# Shaping a minibinder against a Mesorhizobium AP2 domain-containing protein

The target is an AP2 domain-containing protein from Mesorhizobium.

Target sequence: MFSLPDAHIIGMLPHRLRVSKADDRYQVADESGPIRSFDTIVEAVRFVRDREARLWLDWGRTIIGGQTVPHDFSPTFLGSPVGRIQGEAHGTSAGTWRWSIATHDKRWRSHGGQRGQAYTKDEAVAELEQAFTKYIAETPERPSPYSRKSS

Starting binder, the first template: MNRRLYRRALRLLRRMMRAARGNPELYRALRRLYRKLRRVYRSGGEYDLFFDFLDDLIFVYQYSQKELADYGISKVIEEAIHMMDVVQEMM

A model of the two together, with the target as the first chain:
Amino acid sequence: MFSLPDAHIIGMLPHRLRVSKADDRYQVADESGPIRSFDTIVEAVRFVRDREARLWLDWGRTIIGGQTVPHDFSPTFLGSPVGRIQGEAHGTSAGTWRWSIATHDKRWRSHGGQRGQAYTKDEAVAELEQAFTKYIAETPERPSPYSRKSS
Amino acid sequence: MNRRLYRRALRLLRRMMRAARGNPELYRALRRLYRKLRRVYRSGGEYDLFFDFLDDLIFVYQYSQKELADYGISKVIEEAIHMMDVVQEMM
């Protein structure tokens, strides 16, 4: 089989799994369709993490005040904004991409998982999705960026 | 660096903080933004510090659009967008 370098590299990126909510349950699916449903979001996200997959987030252009921001994209998870990627347009870093997840939890910052940089947009998307998957699976009591720890 | 622009943005953030006194989570987020922008100001506009501030500003905006509108601080958001445009031109 002959394939493009990008197709050959696909195996280096974690598989994407989508979580959607219907009828108070959380369905995990891939491109082929539903895989499993759970009663809680924590179970669904941990299922994704345990398969060494990444959450397939809903990406759109970053919009501020009704205007799109150039080279700037923001993902949502179940309707909530959870991060951002930004392409560098100028300087020595031009053409690279910064990414961040929307958290200020000090535990996550110490793990080095809140932000990073990648050479391509696709790599930045994948790194963000991996970081967010780990974050939400390991900090289920913090579903909001303003969340406080709860018992 | 444009000190006047930074000082105006800091004053706007203080006004946003006062407006958000009834919402502790939003108040803390705005105070964090204020501290980050002060750090940028004191550094003379360090690029990484400014982008850290902008990142956080966008997150607060995205999570709090309704609350921000309810507190009448839409003008502050418009000025923050203008600051983002200025930063892009400086890069």
């Amino acid at each position: 089989m002959f394939s493009l370098p990008d197709a050959h590299i696909i195996g280096m990126l974690p598989h994407r799994l989508r979580v959607s909510k219907a009828d108070d349950r959380y369905q995990v699916a891939d491109e082929s369709g539903p895989i499993r449903s759970f009663d809680t979001i924590v179970e669904a996200v941990r299922f994704v993490r345990d398969r060494e997959a990444r959450l397939w987030l809903d990406w759109g252009r970053t919009i501020i005040g009704g205007q799109t921001v150039p080279h700037d994209f923001s993902p949502t998870f179940l309707g909530s904004p959870v991060g951002r990627i930004q392409g560098e347009a100028h300087g020595t870093s031009a053409g690279t991409w910064r990414w961040s997840i929307a958290t200020h939890d000090k535990r996550w910052r110490s793990h080095g998982g809140q932000r990073g940089q990648a050479y391509t947009k696709d790599e930045a998307v994948a790194e963000l999705e991996q970081a967010f998957t780990k974050y939400i699976a390991e900090t289920p009591e913090r579903p909001s960026p303003y969340s406080r720890k709860s018992s | 660096m444009n000190r006047r622009l930074y000082r105006r943005a800091l004053r706007l953030l203080r006004r946003m903080m006062r407006a958000a006194r009834g919402n502790p989570e939003l108040y803390r987020a705005l105070r964090r933004l204020y501290r980050k922008l002060r750090r940028v100001y004191r550094s003379g506009g360090e690029y990484d510090l400014f982008f850290d501030f902008l990142d956080d500003l966008i997150f607060v905006y995205q999570y709090s659009q309704k609350e921000l509108a309810d507190y009448g601080i839409s003008k502050v958001i418009e000025e923050a967008i203008h600051m983002m445009d200025v930063v892009q031109e400086m890069m």

Every structure and outcome here comes from a prediction model, and no binding has been measured.

## Binder helix 3 and its flanking helices

Q: What happens when the binder takes Arg32 to Tyr, Phe59 to Asn and Gln62 to Met?

A: The mutant is predicted to bind more weakly, so the template stays. In the template, Arg32 on helix 2 hydrogen-bonds to target His104. On helix 3, Phe59 rests against target Ala102 and Gln62 hydrogen-bonds to target Ser74. The mutant cannot be placed reliably, so its contacts are unknown, but losing an aromatic ring while altering both polar side chains may be too costly.

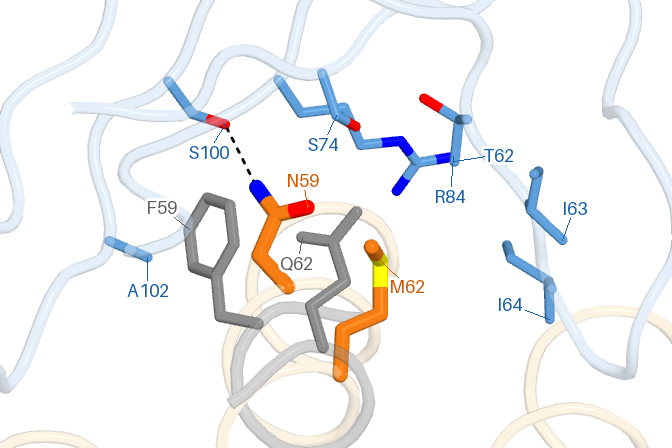
Phe59 to Asn and Gln62 to Met near target Ser74, Arg84 and Ala102, with old side chains gray, new ones orange and target residues blue. In every panel, a dashed line is a polar contact in that particular model; the text follows the consensus of the predictions, so the two can differ.

Q: How does the binder fare with Glu25 to Leu, Arg28 to Tyr and Tyr63 to Met?

A: These substitutions are expected to hurt and are dropped. Binder Glu25 and Arg28 have no lasting contact with the target, whereas Tyr63 lies against target Pro81. No dependable pose emerges. The cause could be the lost ring against proline, or the replacement of charges on helix 2 with greasier groups.

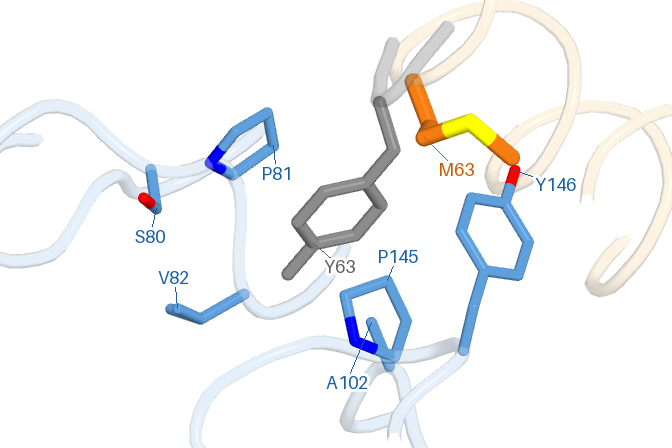
Tyr63 to Met, overlaid on the template's pose, near target Ser80, Pro81 and Val82.

Q: What follows from Val60 to Tyr, Glu89 to Asp and Met91 to Arg?

A: The set is predicted to destabilize the complex and is not kept. Binder Val60 and Glu89 make no steady contact, and the terminal Met91 only grazes target His90. The mutant's placement is uncertain, and these sparse contacts do not explain the result.

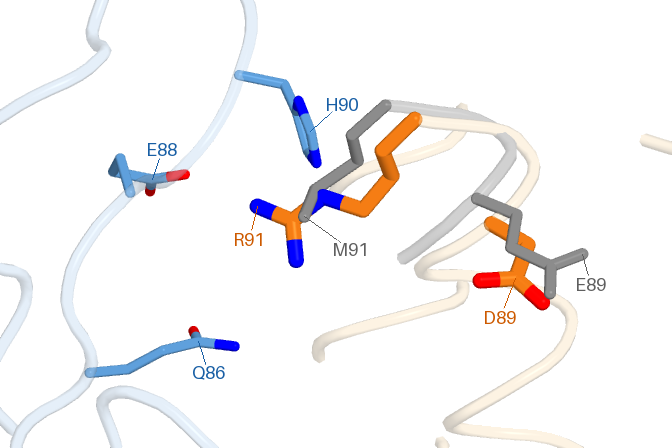
Met91 to Arg and Glu89 to Asp, overlaid on the template's pose, near target Gln86, Glu88 and His90.

Q: What is the effect of Lys36 to Met, Tyr63 to Lys and Glu89 to Ser?

A: This mutant is predicted to bind far more tightly and becomes the template. Ser89 on helix 4 settles against target His90, where glutamate had no steady partner. Binder Lys63 only brushes target Pro81, and position 36 still makes no lasting contact.

The binder also shifts: Ile77 meets target Ile64, Ile81 moves from there to target Val69, and Tyr47 loses its hydrogen bond to target Glu88. A small, neutral serine may let helix 4 seat better, although no substitution is tested alone.

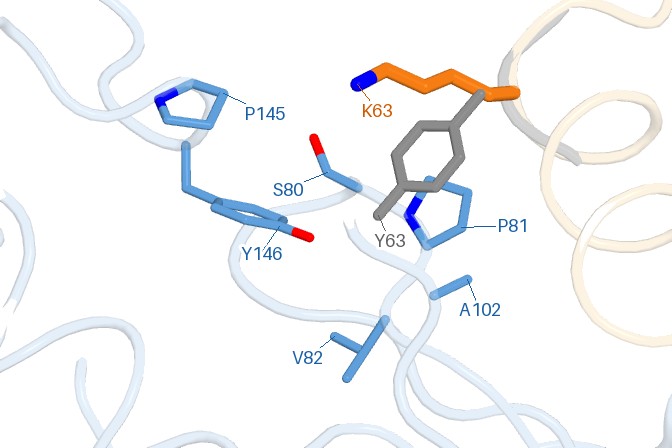
Tyr63 to Lys beside target Ser80, Pro81 and Val82.

## Across the target's strands

Q: Starting from this template, what do Leu54 to Asp, Tyr61 to Val and Gln88 to Tyr do?

A: They are predicted to be very damaging and are discarded. Binder Tyr61 lies against target Ile64 and hydrogen-bonds to the backbone of target Gly65, while Leu54 and Gln88 touch the target only lightly. The mutant has no trustworthy pose. Valine lacks both the reach and the hydroxyl of tyrosine, which plausibly contributes.

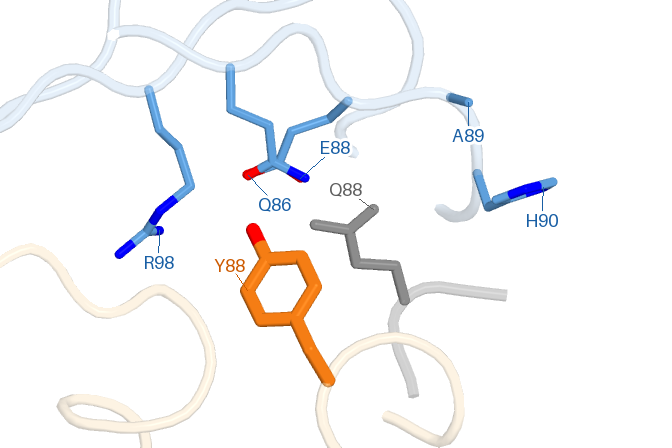
Gln88 to Tyr, overlaid on the template's pose, near target Gln86, Glu88 and His90.

Q: How about Ala29 to Ile, Phe51 to Val and Asp55 to Val?

A: Much weaker binding is predicted, and the template stands. Binder Asp55 forms a salt bridge with target Arg84 and a hydrogen bond with target Ser100, Phe51 leans on target Arg98, and Ala29 has no steady partner. The new arrangement is unresolved, but valine can make neither polar bond, and its branched side chain suits helices poorly.

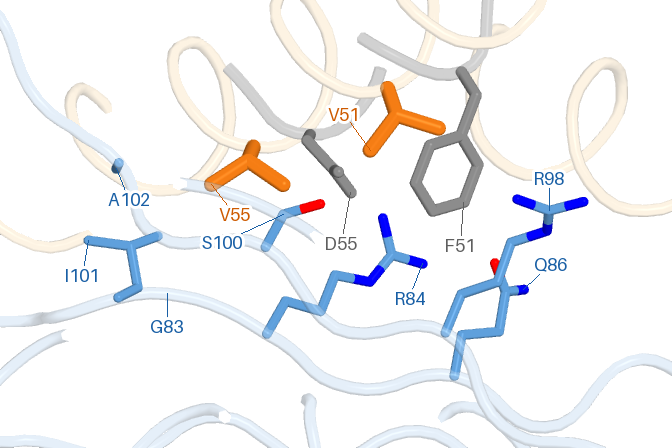
Asp55 to Val and Phe51 to Val facing target Arg84, Arg98 and Ser100.

Q: What comes of Asp52 to Ser, Leu54 to Ala and Tyr61 to Trp?

A: The combination is predicted to destabilize the complex greatly and is set aside. Binder Asp52 pairs with target Arg115, a charge that serine cannot match. Tryptophan keeps position 61 aromatic but may not reproduce tyrosine's bond to the target Gly65 backbone. Without a reliable pose, both explanations remain inferences.

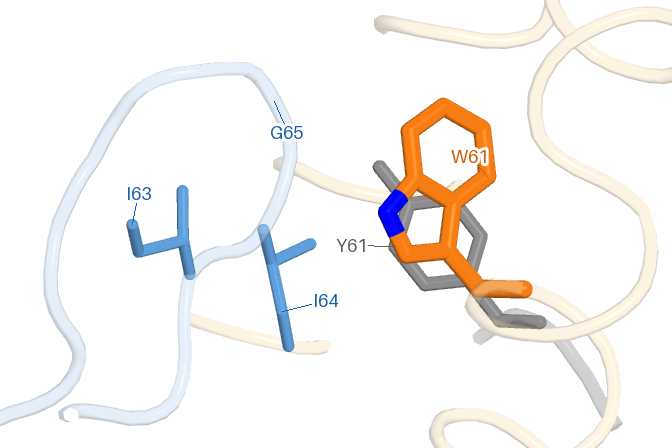
Tyr61 to Trp beside target Ile63, Ile64 and Gly65.

Q: Where do Arg32 to Asp, Phe51 to Asn and Leu54 to Trp lead?

A: They are expected to hurt badly, leaving the template unchanged. The substitutions reverse the charge beside target His104, remove the ring against target Arg98, and add bulk where leucine just reaches target Arg84. The mutant finds no convincing placement, perhaps through lost packing, crowding or both.

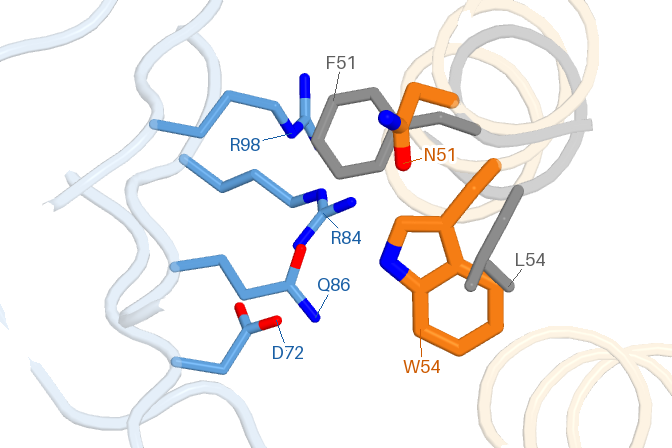
Phe51 to Asn and Leu54 to Trp near target Asp72, Arg84 and Arg98.

Q: What if the substitutions are Phe51 to Asp, Asp55 to Tyr and Asp56 to His?

A: This mutant is predicted to bind far more weakly and is dropped. Binder Asp56 only skims target Ala102 and His104 in this template, so the other positions are likelier causes. The new contacts are uncertain, but an acid at 51 apparently cannot make up for losing both the ring against target Arg98 and the acid facing target Arg84.

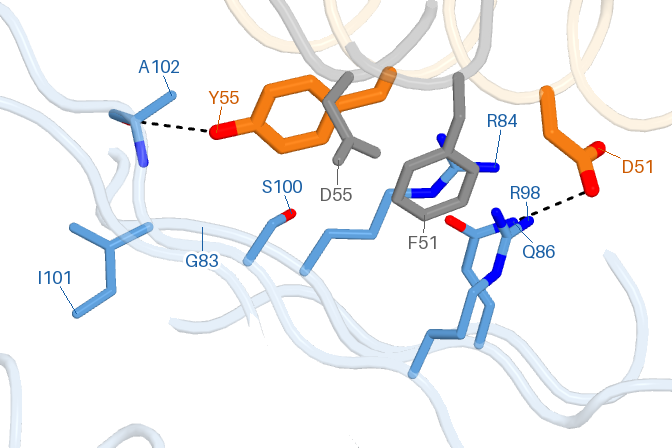
Asp55 to Tyr and Phe51 to Asp opposite target Arg84, Arg98 and Ser100.

## Around target Pro81 and the Ile64 loop

Q: How does the template respond to Gln62 to Leu, Ile77 to Leu and Ser89 to Asp?

A: The set is predicted to be damaging and is not carried forward. Binder Leu62 gives up glutamine's hydrogen bond to target Ser74 and only grazes target Pro81. Leu77 still meets target Ile64, Asp89 adds a hydrogen bond to target His90, and Phe59 gains contact with target Val82. The looser fit at 62 may outweigh those gains, though the restored charge at 89 could also matter.

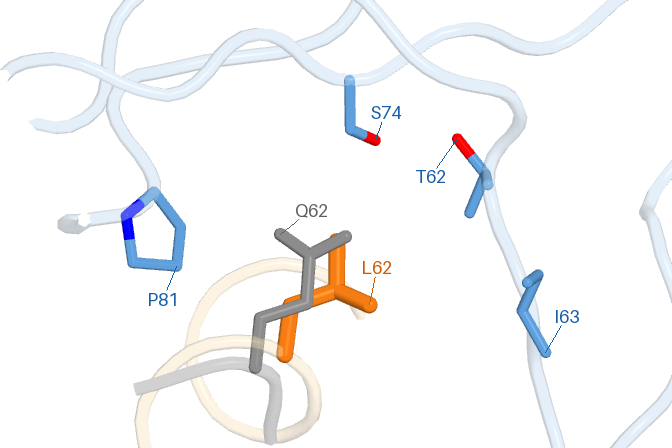
Gln62 to Leu among target Thr62, Ile63, Ser74 and Pro81.

Q: What results from Asp48 to Glu, Asp55 to Gln and Ile58 to Trp?

A: They are predicted to destabilize the complex severely, so the template holds. Binder Asp48 and Asp55 form salt bridges with target Arg98 and Arg84 respectively, and Ile58 fits against target Ile64 and Arg84. No clear pose is found. Glutamine removes the charge at 55, and tryptophan may be too large for isoleucine's space.

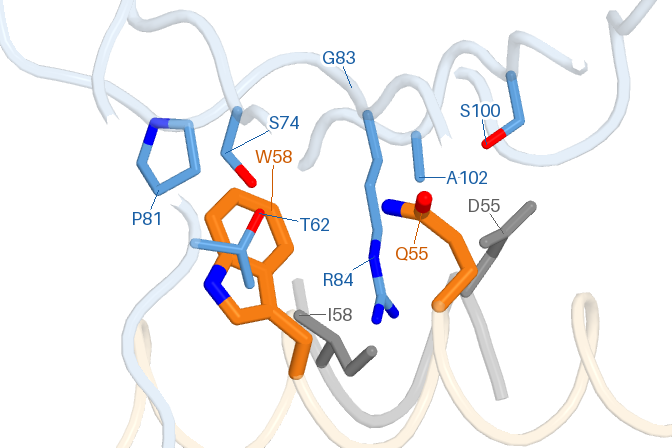
Ile58 to Trp and Asp55 to Gln near target Ser74, Arg84 and Ser100.

Q: And Phe59 to Gln, Tyr61 to Phe and Ile81 to Val?

A: These are expected to hurt greatly and are left behind. Binder Phe59 spans target Pro81, Ala102 and His104, a surface that polar glutamine probably covers poorly. Phe61 lacks the hydroxyl for bonding to target Gly65, and Val81 has less reach toward target Val69. The mutant's position is too uncertain to show which loss matters most.

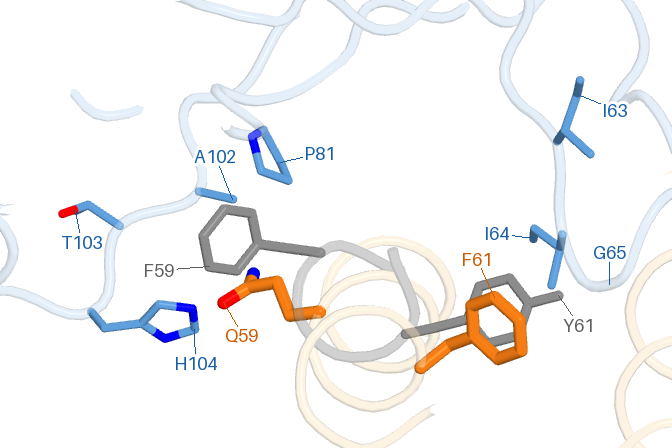
Phe59 to Gln and Tyr61 to Phe with target Ile64, Gly65, Pro81 and Ala102.

Q: What do Phe51 to Met, Gln62 to Leu and Asp85 to Leu bring?

A: They are predicted to stabilize the complex, and this mutant becomes the template. Flexible Met51 preserves the packing against target Arg98. Leu62 rests on target Pro81 without the bond to target Ser74. On helix 4, Leu85 meets target Val69, whereas aspartate only brushed target His90.

As the pose shifts, binder Asp55 adds a salt bridge to target Arg98, and Phe59 reaches target Gly83 and Arg84. Binder Arg32 loses its hydrogen bond to target His104, Asp48 its bridge to target Arg98, and Ile58 its contact with target Ile64. The hydrophobic pairing at 85 is a plausible contributor but is not isolated. Leu62 also appears in a rejected mutant, so its own value is unclear.

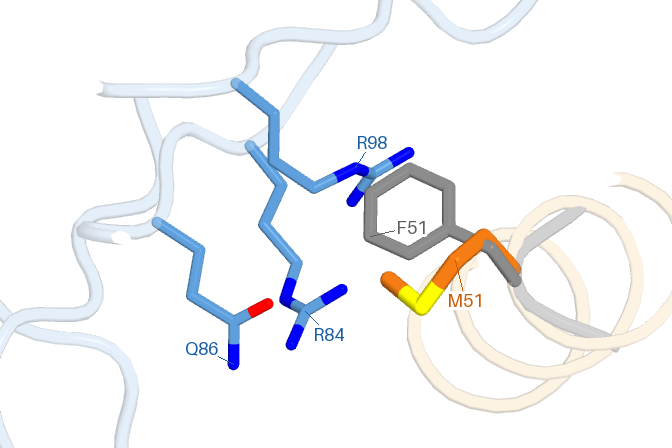
Phe51 to Met beside target Arg84, Gln86 and Arg98.

## The target's arginines and the binder's helix 4

Q: On this template, what is the outcome of Asp48 to Trp, Asp55 to Trp and Glu78 to Thr?

A: The mutant is predicted to bind much more weakly and is discarded. Trp48 lies against target Arg115, and Trp55 against target Arg84, Trp99 and Ser100, but the aspartates' salt bridges are gone. Binder Met51 and Phe59 also lose packing, while Thr78 retains contact with target Ile64 and Gly65. Aromatic bulk seems a poor replacement for charge pairing on this basic surface.

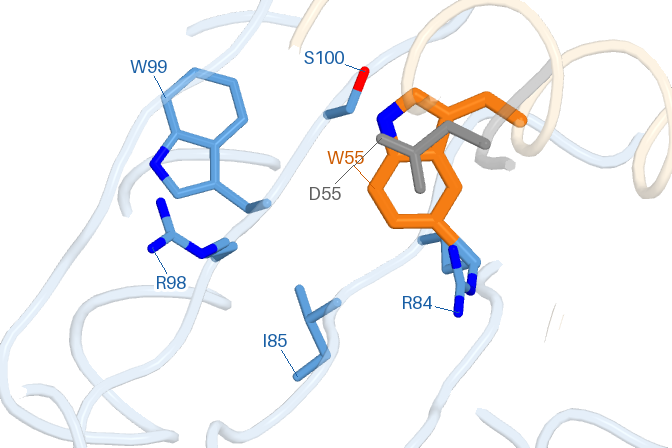
Asp55 to Trp against target Arg84, Arg98, Trp99 and Ser100.

Q: How do Met51 to His, Asp52 to Glu and Ile81 to Gln compare?

A: They are expected to hurt, and the template is retained. His51 gains hydrogen bonds to target Gln86 and Arg98, but Glu52 touches target Arg115 without the former salt bridge. Gln81 gives up isoleucine's contact with target Ile64. In the shifted pose, binder Glu78 also leaves that loop, and Asp55 trades target Arg98 for Arg115. The new polar bonds may not repay the lost helix 4 packing.

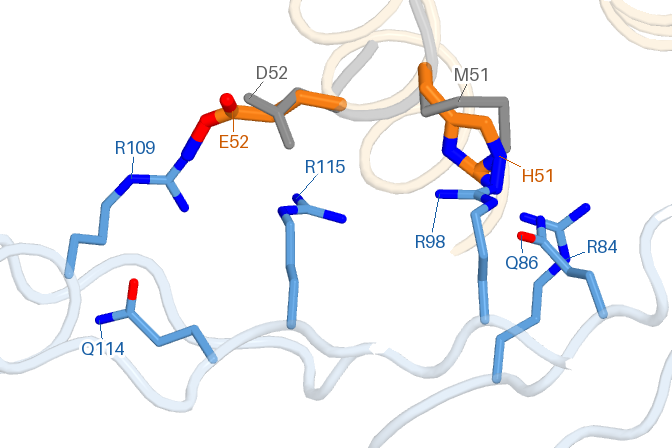
Met51 to His and Asp52 to Glu near target Gln86, Arg98 and Arg115.

Q: What happens with Leu54 to Ala, Asp55 to Glu and Ile81 to Trp?

A: The combination is predicted to be highly damaging and is not adopted. Glu55 keeps the charge but pairs with target Arg115 instead of Arg84 and Arg98, and no longer hydrogen-bonds to target Ser100. Trp81 contacts target Ile64 and Arg84, while binder Ala54, Ile58 and Phe59 come away from that arginine. The longer acid, the bulky ring or both may push helix 3 out of position.

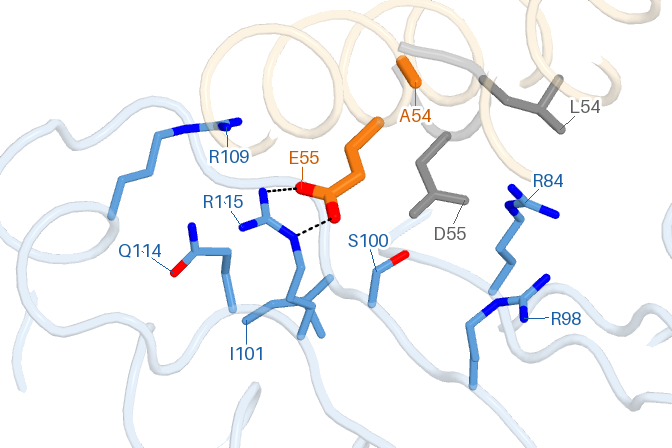
Asp55 to Glu and Leu54 to Ala with target Arg84, Arg98, Ser100 and Arg115.

Q: What is the effect of Tyr61 to His, Glu67 to Met and Ile81 to Val?

A: Weaker binding is predicted, so the template remains. His61 and Val81 both keep contact with target Ile64, binder His82 gains contact with target Gln67, and binder position 67 has no steady partner before or after. The hydrogen bond to the target Gly65 backbone disappears, suggesting that histidine is too short to do all of tyrosine's work.

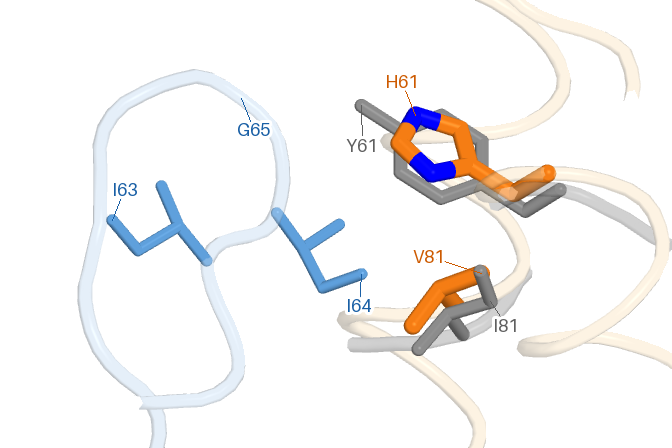
Tyr61 to His and Ile81 to Val beside target Ile63, Ile64 and Gly65.

## The whole interface

The best design carries Lys36 to Met, Tyr63 to Lys and Glu89 to Ser, together with Phe51 to Met, Gln62 to Leu and Asp85 to Leu. It is predicted to bind far more tightly than the starting binder, and its interface is modelled with confidence.

Final sequence: MNRRLYRRALRLLRRMMRAARGNPELYRALRRLYRMLRRVYRSGGEYDLFMDFLDDLIFVYLKSQKELADYGISKVIEEAIHMMLVVQSMM

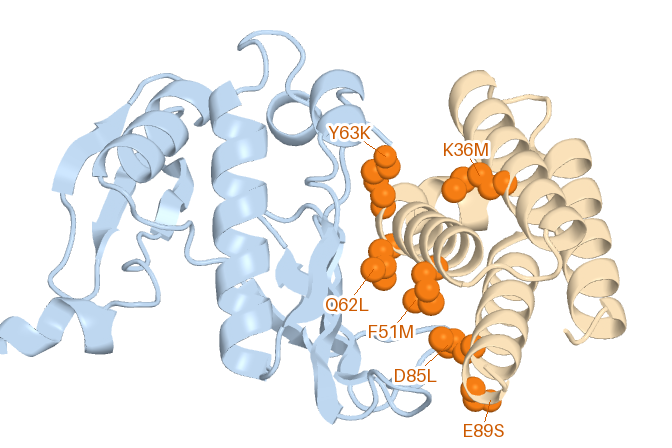
The final complex, with the target pale blue, the binder pale orange and side chains that differ from the start as orange spheres.

The predictions favor a binder whose helix 3 presents short acids to the target's arginines. Asp55 engages target Arg84, Arg98 and Ser100, while Asp48 and Asp52 pair with target Arg115. Every mutant that replaces Asp55, even with glutamate, is predicted to fare far worse, though each carries other substitutions too.

Around those charges, the predictions favor fitted hydrophobic groups: methionine or phenylalanine at 51 against target Arg98, isoleucine at 58 against target Arg84, and phenylalanine at 59 over target Gly83, Ile101 and Ala102. Tyrosine at 61 both covers target Ile64 and bonds to the neighboring backbone. Positions 62 and 63, beside target Pro81, accept leucine and lysine in this setting.

On helix 4, the favored pattern is Ile81 and Leu85 against target Ile64 and Val69, with a small, neutral residue at 89. Binder Glu78 and His82 add contacts with the same loop, and Gln88 hydrogen-bonds to target Gln86. The predictions discourage removing or lengthening the helix 3 acids, making 59 or 81 polar, and introducing tryptophan at the interface, with the caution that all of this rests on substitutions made in groups.